The target is an HPF/RaiA family ribosome-associated protein from Nocardioides, possibly a single domain of it. The site spreads across several strands and their neighbouring loops and helices, a surface rich in charged side chains. The binder is an antibody Fv, with its heavy and light chains each numbered sequentially.

Target: MEIQINADKHVAVDDQLRDRVREELDSVLAHVEHTVTRVEVHFRDDSPVRAVGPHIRCLLEARPSGREPVTVEAIAATATEALVGARHKLEARLQHVFDRVGATRLRATIRGR

Starting design: VH: QVQLQESGAEVMKPGASVKISCKATGYISEYFRLEWMKQRPGGGLEYIGEIILEDGNTYYNEKFKGKATFTADTSSNTAYMQLSSLTSEDSAVYYCARDQGFPYYWGQGTTLTVSS VL: DIELTQSPATLSVTPGDSVSLSCRASQSISNNLHWYQQKSHEPPRLLIKYASTLLSGIPSRFSGSGSGTDFTLSINSVETEDFGMYFCGQSYDRPYTFGGGTKLEIK

Backbone model:
């Protein structure tokens, strides 16, 4: 699994955050690794947009071979919390892809019919 | 994945206001963010600002504060940009774009002509 | 605001030539630099994100390199469909900014 981490000037990506990103994504994507070989992780500080509350955005983009990307986002007070929130959303999206009766959902992002 | 459809071309008089729309269709995530850009004849692109459809939170480039106002209608997944007190300097093509950390998918553009 | 300076303003080339387009940032933007192509009467089209990541469906003759302040878009063996405007844009800090563009035209 290839993982690319990008951040704006306000979010520091240290070794602890890199390790946590690897840990969170490996646990979710282990059973789809033949279909999803690359995940992009983007952190941004939304503080000027929000006066109070959560302001760190984490966006995850999973790119299945030959299919449209799957993109999810979460906002939280810290980068780690935003990552965990986005991972939960990615996990939920992948669960729907494994549903072989899911005619109303996008089927293209994960093989798992 | 997502398609952005902007409203049609506008011809306006100086001093008027105009409202440009950008309708998103396809997969609309939580915290779906749209950006607005201006492109004058001769080519330069300027970022006006952005809005999150879900909660209406906005950011404006300082250059456009007082000129542009963003709103959104979550029931129709449509963002709006109002431009006020129009002058010939506002004649341009205006784009909305899906933000995925930067402008990713672009609408077709709305041409605004301000003439006396 | 972070200023992006593109050079040259115009590149006149013959199909088959290889070219490089420059984008320089007024301060380090890490890899937060994106390249767009724009043809007449069309919206910009994203080619390369985060300095070097080529989008799906973009021909492999396009490539991007650089980090920090100096960035390059390269086109190996220009084709007739490649003529048009090229812009760089940064997402490191708000407001997002764009370069003034490089026009790629037939010699």
């Amino acid at each position: 699994m290839e993982i690319q981490i990008n951040a704006d000037k306000h979010v520091a990506v240290d070794d602890q955050l890199r390790d946590r990103v690897r840990e969170e994504l490996d646990s979710v994507l282990a059973h789809v690794e033949h279909t999803v070989t690359r995940v992009e992780v983007h952190f941004r500080d939304d503080s000027p947009v929000r006066a109070v509350g959560p302001h760190i955005r984490c966006l995850l983009e999973a790119r299945p071979s030959g299919r449209e990307p799957v993109t999810v986002e979460a906002i939280a007070a810290t980068a780690t919390e935003a990552l965990v929130g986005a991972r939960h959303k990615l996990e939920a999206r992948l669960q729907h892809v494994f549903d072989r009766v899911g005619a109303t959902r996008l089927r293209a992002t994960i093989r798992g019919r | 994945q997502v398609q952005l459809q902007e409203s049609g071309a506008e011809v306006m008089k100086p001093g008027a206001s105009v409202k440009i729309s950008c309708k998103a269709t396809g997969y609309i995530s939580e915290y779906f963010r749209l950006e607005w850009m201006k492109q004058r004849p001769g080519g330069g692109l300027e970022y006006i600002g952005e809005i999150i459809l879900e909660d209406g939170n906005t950011y404006y480039n300082e250059k456009f504060k007082g000129k542009a106002t963003f709103t959104a209608d979550t029931s129709s997944n449509t963002a709006y940009m109002q431009l006020s007190s129009l002058t010939s300097e506002d004649s341009a093509v205006y784009y909305c774009a899906r933000d995925q950390g930067f402008p990713y998918y672009w609408g077709q553009g709305t041409t605004l002509t301000v003439s006396s | 605001d972070i200023e992006l300076t593109q050079s040259p303003a115009t590149l006149s080339v013959t199909p088959g030539d290889s070219v490089s387009l420059s984008c320089r940032a007024s301060q380090s933007i890490s890899n937060n630099l994106h390249w767009y192509q724009q043809k007449s009467h069309e919206p910009p089209r994203l080619l390369i994100k985060y300095a070097s990541t080529l989008l799906s469906g973009i021909p492999s003759r396009f490539s991007g390199s650089g980090s920090g302040t100096d960035f390059t878009l390269s086109i190996n063996s220009v084709e007739t469909e490649d003529f048009g405007m090229y812009f760089c844009g940064q997402s490191y800090d708000r407001p997002y900014t764009f370069g003034g563009g490089t026009k790629l035209e037939i010699k």

Nothing here is measured in a lab: structures and outcomes alike are computed predictions. Each round tests one replacement against the reference, the best design so far.

## Round 1: heavy D99Y

Problem: Heavy D99, in CDR-H3, forms a salt bridge with target R44. Can tyrosine take its place?

Solution: Heavy D99Y is predicted to bind more weakly. The tyrosine hydrogen-bonds to target R44 and D46 and lies against R44 and R57, but these contacts apparently cannot repay the lost charge pair.

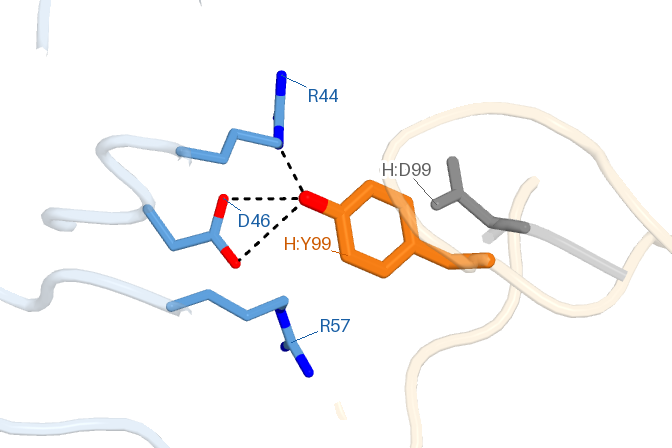
Heavy D99Y with target R44, D46 and R57, showing the old side chain in gray, the new in orange and target residues in blue. Only one of the repeated predictions is pictured each time, with dashes for its possible hydrogen bonds; the text goes by what most predictions agree on, which may be fewer bonds.

## Round 2: heavy T58A

Problem: Heavy T58, in CDR-H2, has no consistent contact with the target. Does trimming it to alanine matter?

Solution: Predicted binding is improved, and heavy T58A enters the reference. The alanine only grazes target P48 and V49, but heavy E50 and I52 now meet V49, and light R94 meets P48. The benefit is probably indirect, a closer seating against this stretch of the target.

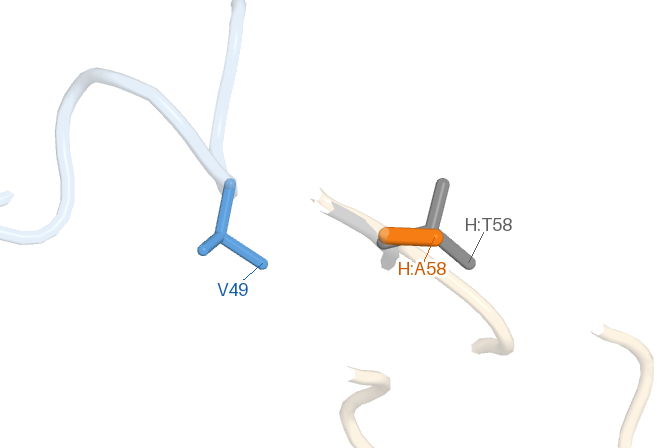
Heavy T58A with target V49.

## Round 3: heavy I52L

Problem: Heavy I52, in CDR-H2, rests against target V49 and R50. Is its isomer leucine interchangeable with it?

Solution: Predicted affinity is lower. Leucine keeps no lasting target contact, and heavy E50 and N57 also lose V49. Shape seems to matter as well as hydrophobicity, since isoleucine branches closer to the backbone.

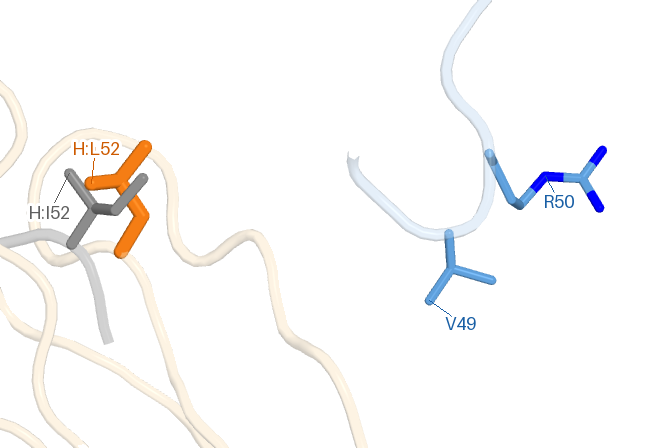
Heavy I52L with target V49 and R50.

## Round 4: heavy E50Q

Problem: Heavy E50, in CDR-H2, pairs with target R44 and touches V49, but sits near the like charge of D46. What does neutralizing it do?

Solution: The replacement is predicted to impair binding. Glutamine merely brushes target R44, while heavy I52 loses V49 and heavy Y27 loses R93. Giving up the salt bridge and this packing likely outweighs any relief from repulsion.

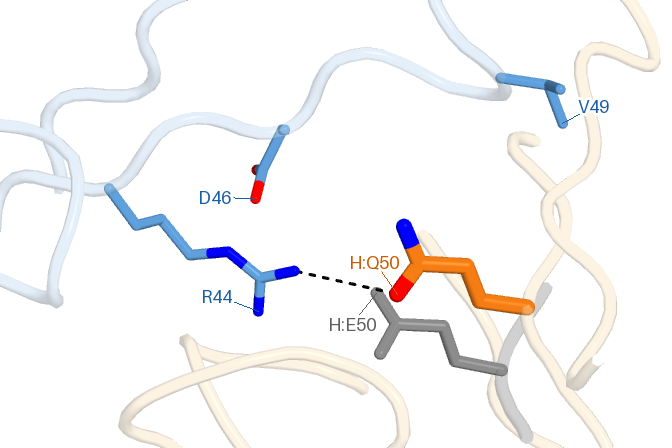
Heavy E50Q with target R44, D46 and V49.

## Round 5: heavy Y27W

Problem: Heavy Y27, in CDR-H1, leans on target R93 and hydrogen-bonds to it. What happens with tryptophan?

Solution: Predicted binding is essentially unchanged, so the reference keeps tyrosine. Tryptophan still lies against target R93 but makes no hydrogen bond, suggesting that the bond adds little or that the larger ring compensates.

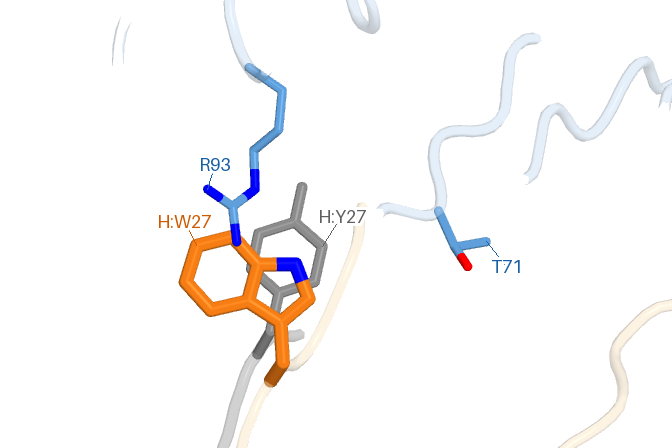
Heavy Y27W with target T71 and R93.

## Round 6: heavy Q100E

Problem: Heavy Q100, in CDR-H3, touches target L59 and hydrogen-bonds to E61. How does the similarly shaped glutamate fare?

Solution: This design is expected to be a much weaker binder. Both contacts disappear, and a negative charge now sits beside target E61. Glutamine's amide can donate a hydrogen bond to that carboxylate, whereas glutamate probably repels it.

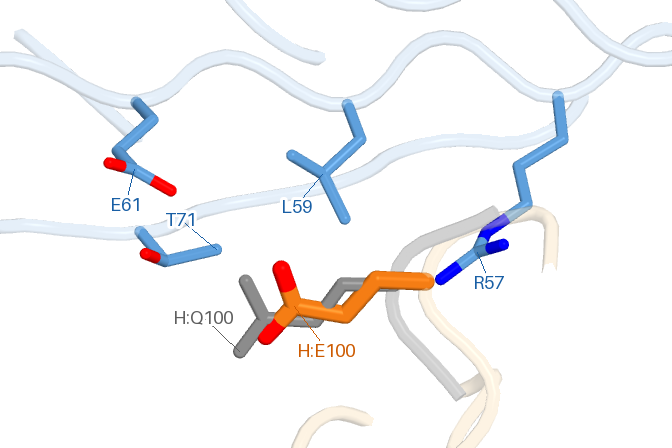
Heavy Q100E with target R57, L59, E61 and T71.

## Round 7: heavy S29K

Problem: Heavy S29, in CDR-H1, hydrogen-bonds to target E73. What does lysine do here?

Solution: Predicted affinity is far lower. Lysine forms no salt bridge with target E73 and finds no other stable partner, while heavy Y27 loses its hold on R93. A long, positive side chain may fit poorly so near the target's basic helix residues.

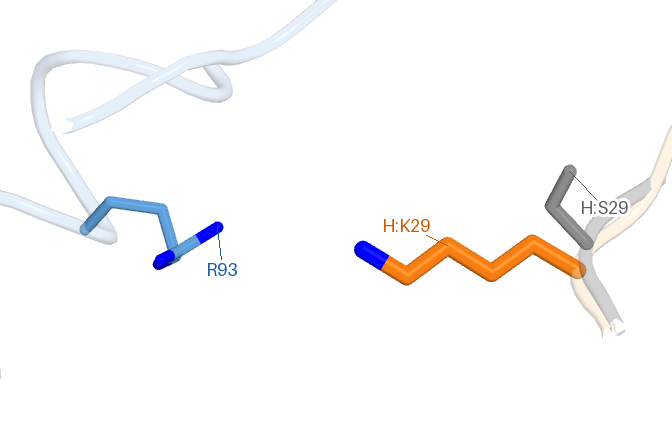
Heavy S29K with target R93, the old binder laid onto the new pose.

## Round 8: light Y92S

Problem: Light Y92, in CDR-L3, lies against target D8 and K9, and its backbone hydrogen-bonds to that of K9. What if it shrinks to serine?

Solution: Predicted binding stays about the same, and the reference stands. The ring's packing goes, but the backbone bond survives. Elsewhere, heavy D99 and G101 gain backbone hydrogen bonds with target R57 and R44, while heavy E50 loses its salt bridge. The ring may be dispensable, or these shifts may offset its loss.

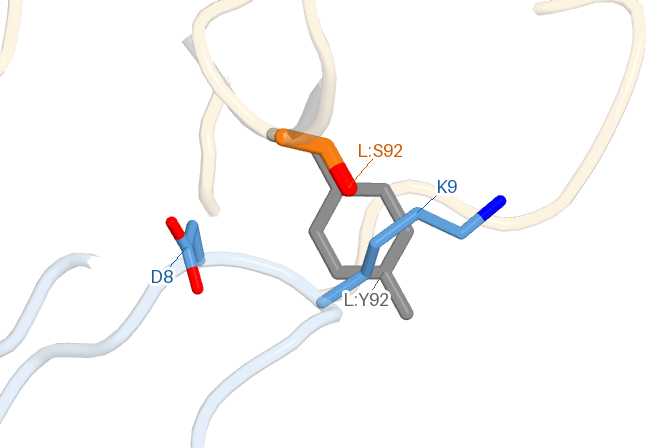
Light Y92S with target D8 and K9.

## Round 9: light Y92Q

Problem: Light Y92 again starts with its packing against target D8 and K9 and its backbone bond. What about glutamine?

Solution: Light Y92Q is predicted to bind more weakly. Glutamine keeps the backbone bond and touches target K9, though not D8, and heavy Y27 loses its hydrogen bond to R93. Serine loses those contacts too, so they do not explain the difference.

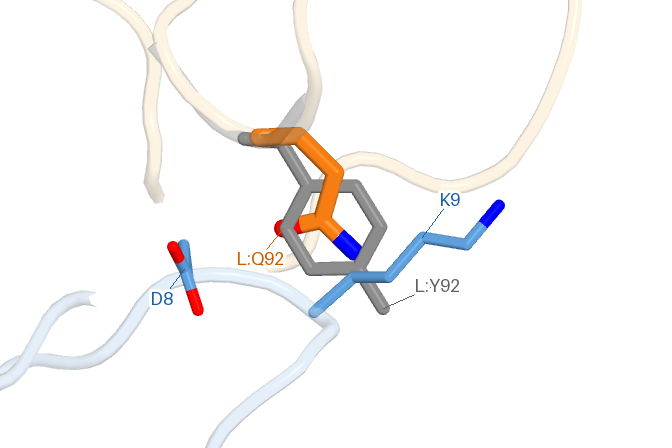
Light Y92Q with target D8 and K9.

## Round 10: heavy G101M

Problem: Heavy G101, in CDR-H3, makes only glancing contact with target R44. What follows from giving it a methionine side chain?

Solution: Predicted affinity is higher, and heavy G101M is carried forward. Methionine nestles against target H42, F43, R44, R57 and L59, and its backbone hydrogen-bonds to R44. Its flexible, nonpolar chain probably fills space over the strands that glycine leaves empty.

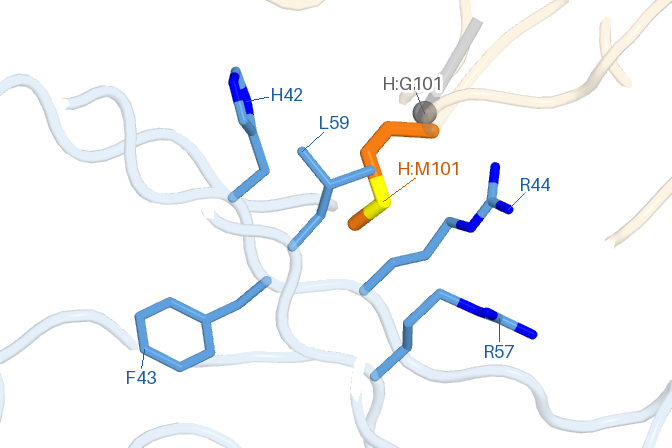
Heavy G101M with target H42, F43, R44, R57 and L59.

## Round 11: light N32K

Problem: Light N32, in CDR-L1, hydrogen-bonds to the backbone of target A7. Can lysine do the same job?

Solution: The replacement is predicted to impair binding severely. Lysine keeps that bond and adds packing against target A7. However, heavy E50 and I52 lose V49, and heavy D55 loses its salt bridge with R50. The longer side chain may shift the whole Fv, at a cost to distant contacts.

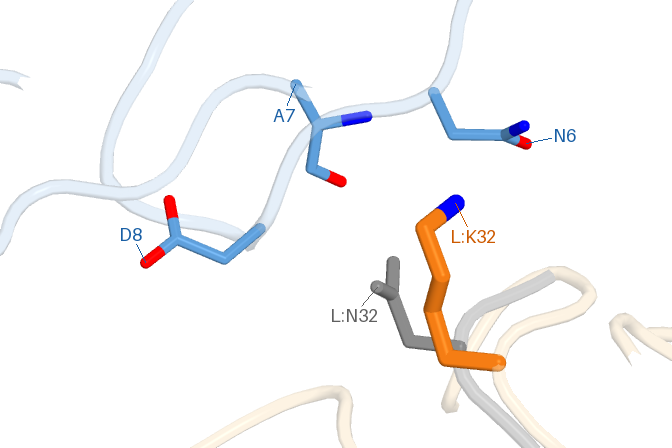
Light N32K with target N6, A7 and D8.

## Round 12: heavy R33I

Problem: Heavy R33, in CDR-H1, forms a salt bridge with target D46 but lies close to the positive R44 and R57. How does isoleucine change the balance?

Solution: The design is expected to be a stronger binder, and heavy R33I joins the reference. Isoleucine only skims those target residues, and light Y96 loses its hydrogen bond to R44. Removing a positive charge from among arginines is likely worth more than the bonds surrendered.

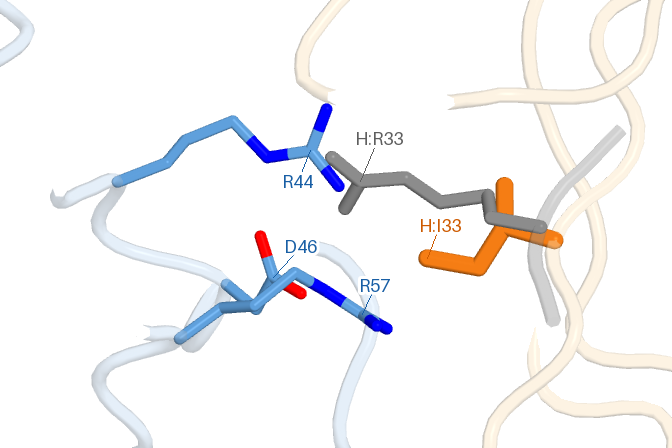
Heavy R33I with target R44, D46 and R57.

## Round 13: light D93Y

Problem: Light D93, in CDR-L3, lies against target K9, forms a salt bridge with it and hydrogen-bonds to H10. How does tyrosine compare?

Solution: Predicted binding is reduced. The ring rests on target K9 and H10 but makes neither polar interaction. As at heavy 99, aromatic packing seems a poor exchange for an aspartate paired with a positive charge.

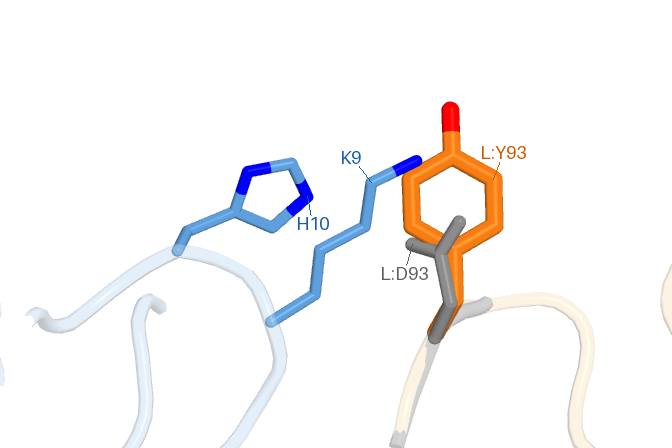
Light D93Y with target K9 and H10.

## Round 14: light S91H

Problem: Light S91, in CDR-L3, is just within reach of target D8. What does the larger histidine bring?

Solution: Predicted affinity is about level, so serine stays. Histidine only brushes target D8 and R44. Heavy Y31 trades its backbone bond with R57 for contacts with D46, and heavy S29 bonds to E73, apparently without net benefit.

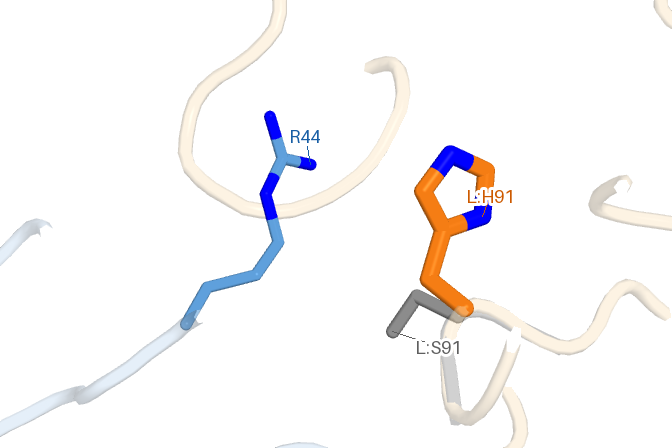
Light S91H with target R44.

## Round 15: heavy M101W

Problem: Heavy M101 contacts target H42, F43, R44, R57 and L59, with a backbone bond to R44. What happens if it grows to tryptophan?

Solution: Heavy M101W is predicted to bind far more weakly. Tryptophan retains those contacts, reaches target C58 and hydrogen-bonds to E73, while heavy Q100 loses L59. The contacts alone do not explain so large a drop, though the rigid ring may crowd a space that methionine fits.

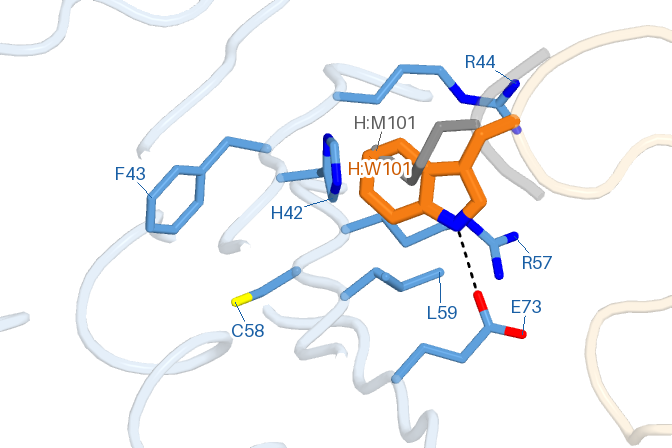
Heavy M101W with target H42, F43, R44, R57, C58, L59 and E73.

## What the target wants

The best design carries heavy T58A, G101M and R33I, and is predicted to bind much more tightly than the start, with a confidently modelled interface.

Final design: VH: QVQLQESGAEVMKPGASVKISCKATGYISEYFILEWMKQRPGGGLEYIGEIILEDGNAYYNEKFKGKATFTADTSSNTAYMQLSSLTSEDSAVYYCARDQMFPYYWGQGTTLTVSS VL: DIELTQSPATLSVTPGDSVSLSCRASQSISNNLHWYQQKSHEPPRLLIKYASTLLSGIPSRFSGSGSGTDFTLSINSVETEDFGMYFCGQSYDRPYTFGGGTKLEIK

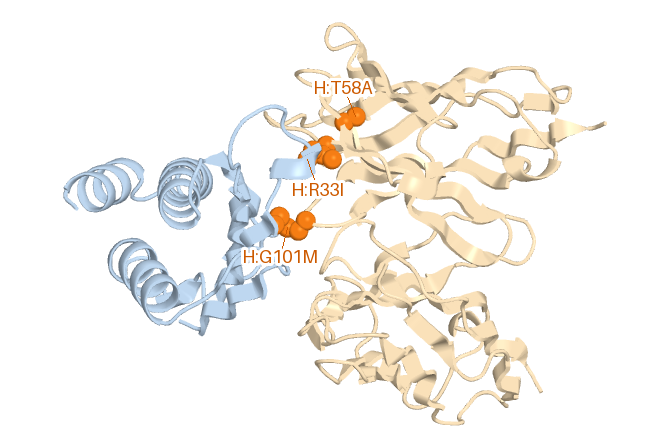
The final complex, with the target in pale blue, the binder in pale orange and side chains that differ from the start as orange spheres.

Over the target's strands, the predictions favor flexible, nonpolar methionine at heavy 101, neutral glutamine at heavy 100 near target L59 and E61, and uncharged isoleucine at heavy 33 beside target R44 and R57. Around target P48, V49 and R50, they favor isoleucine at heavy 52, small alanine at heavy 58 and glutamate at heavy 50, although the latter's salt bridge is absent from the final model.

They also favor aspartates at heavy 99 and light 93, paired with target R44 and K9, and compact asparagine at light 32 against the target A7 backbone. Further salt bridges, untested here, link heavy E30, D55 and R98 to target K89, R50 and E73, and light K49 to target E40 and E61. Heavy 27 and light 91 and 92 tolerate some change.

The predictions argue against placing like charges together, trading paired aspartates for rings, or putting lysine at heavy 29 or light 32. They also disfavor tryptophan at heavy 101, where more contacts do not mean better predicted binding.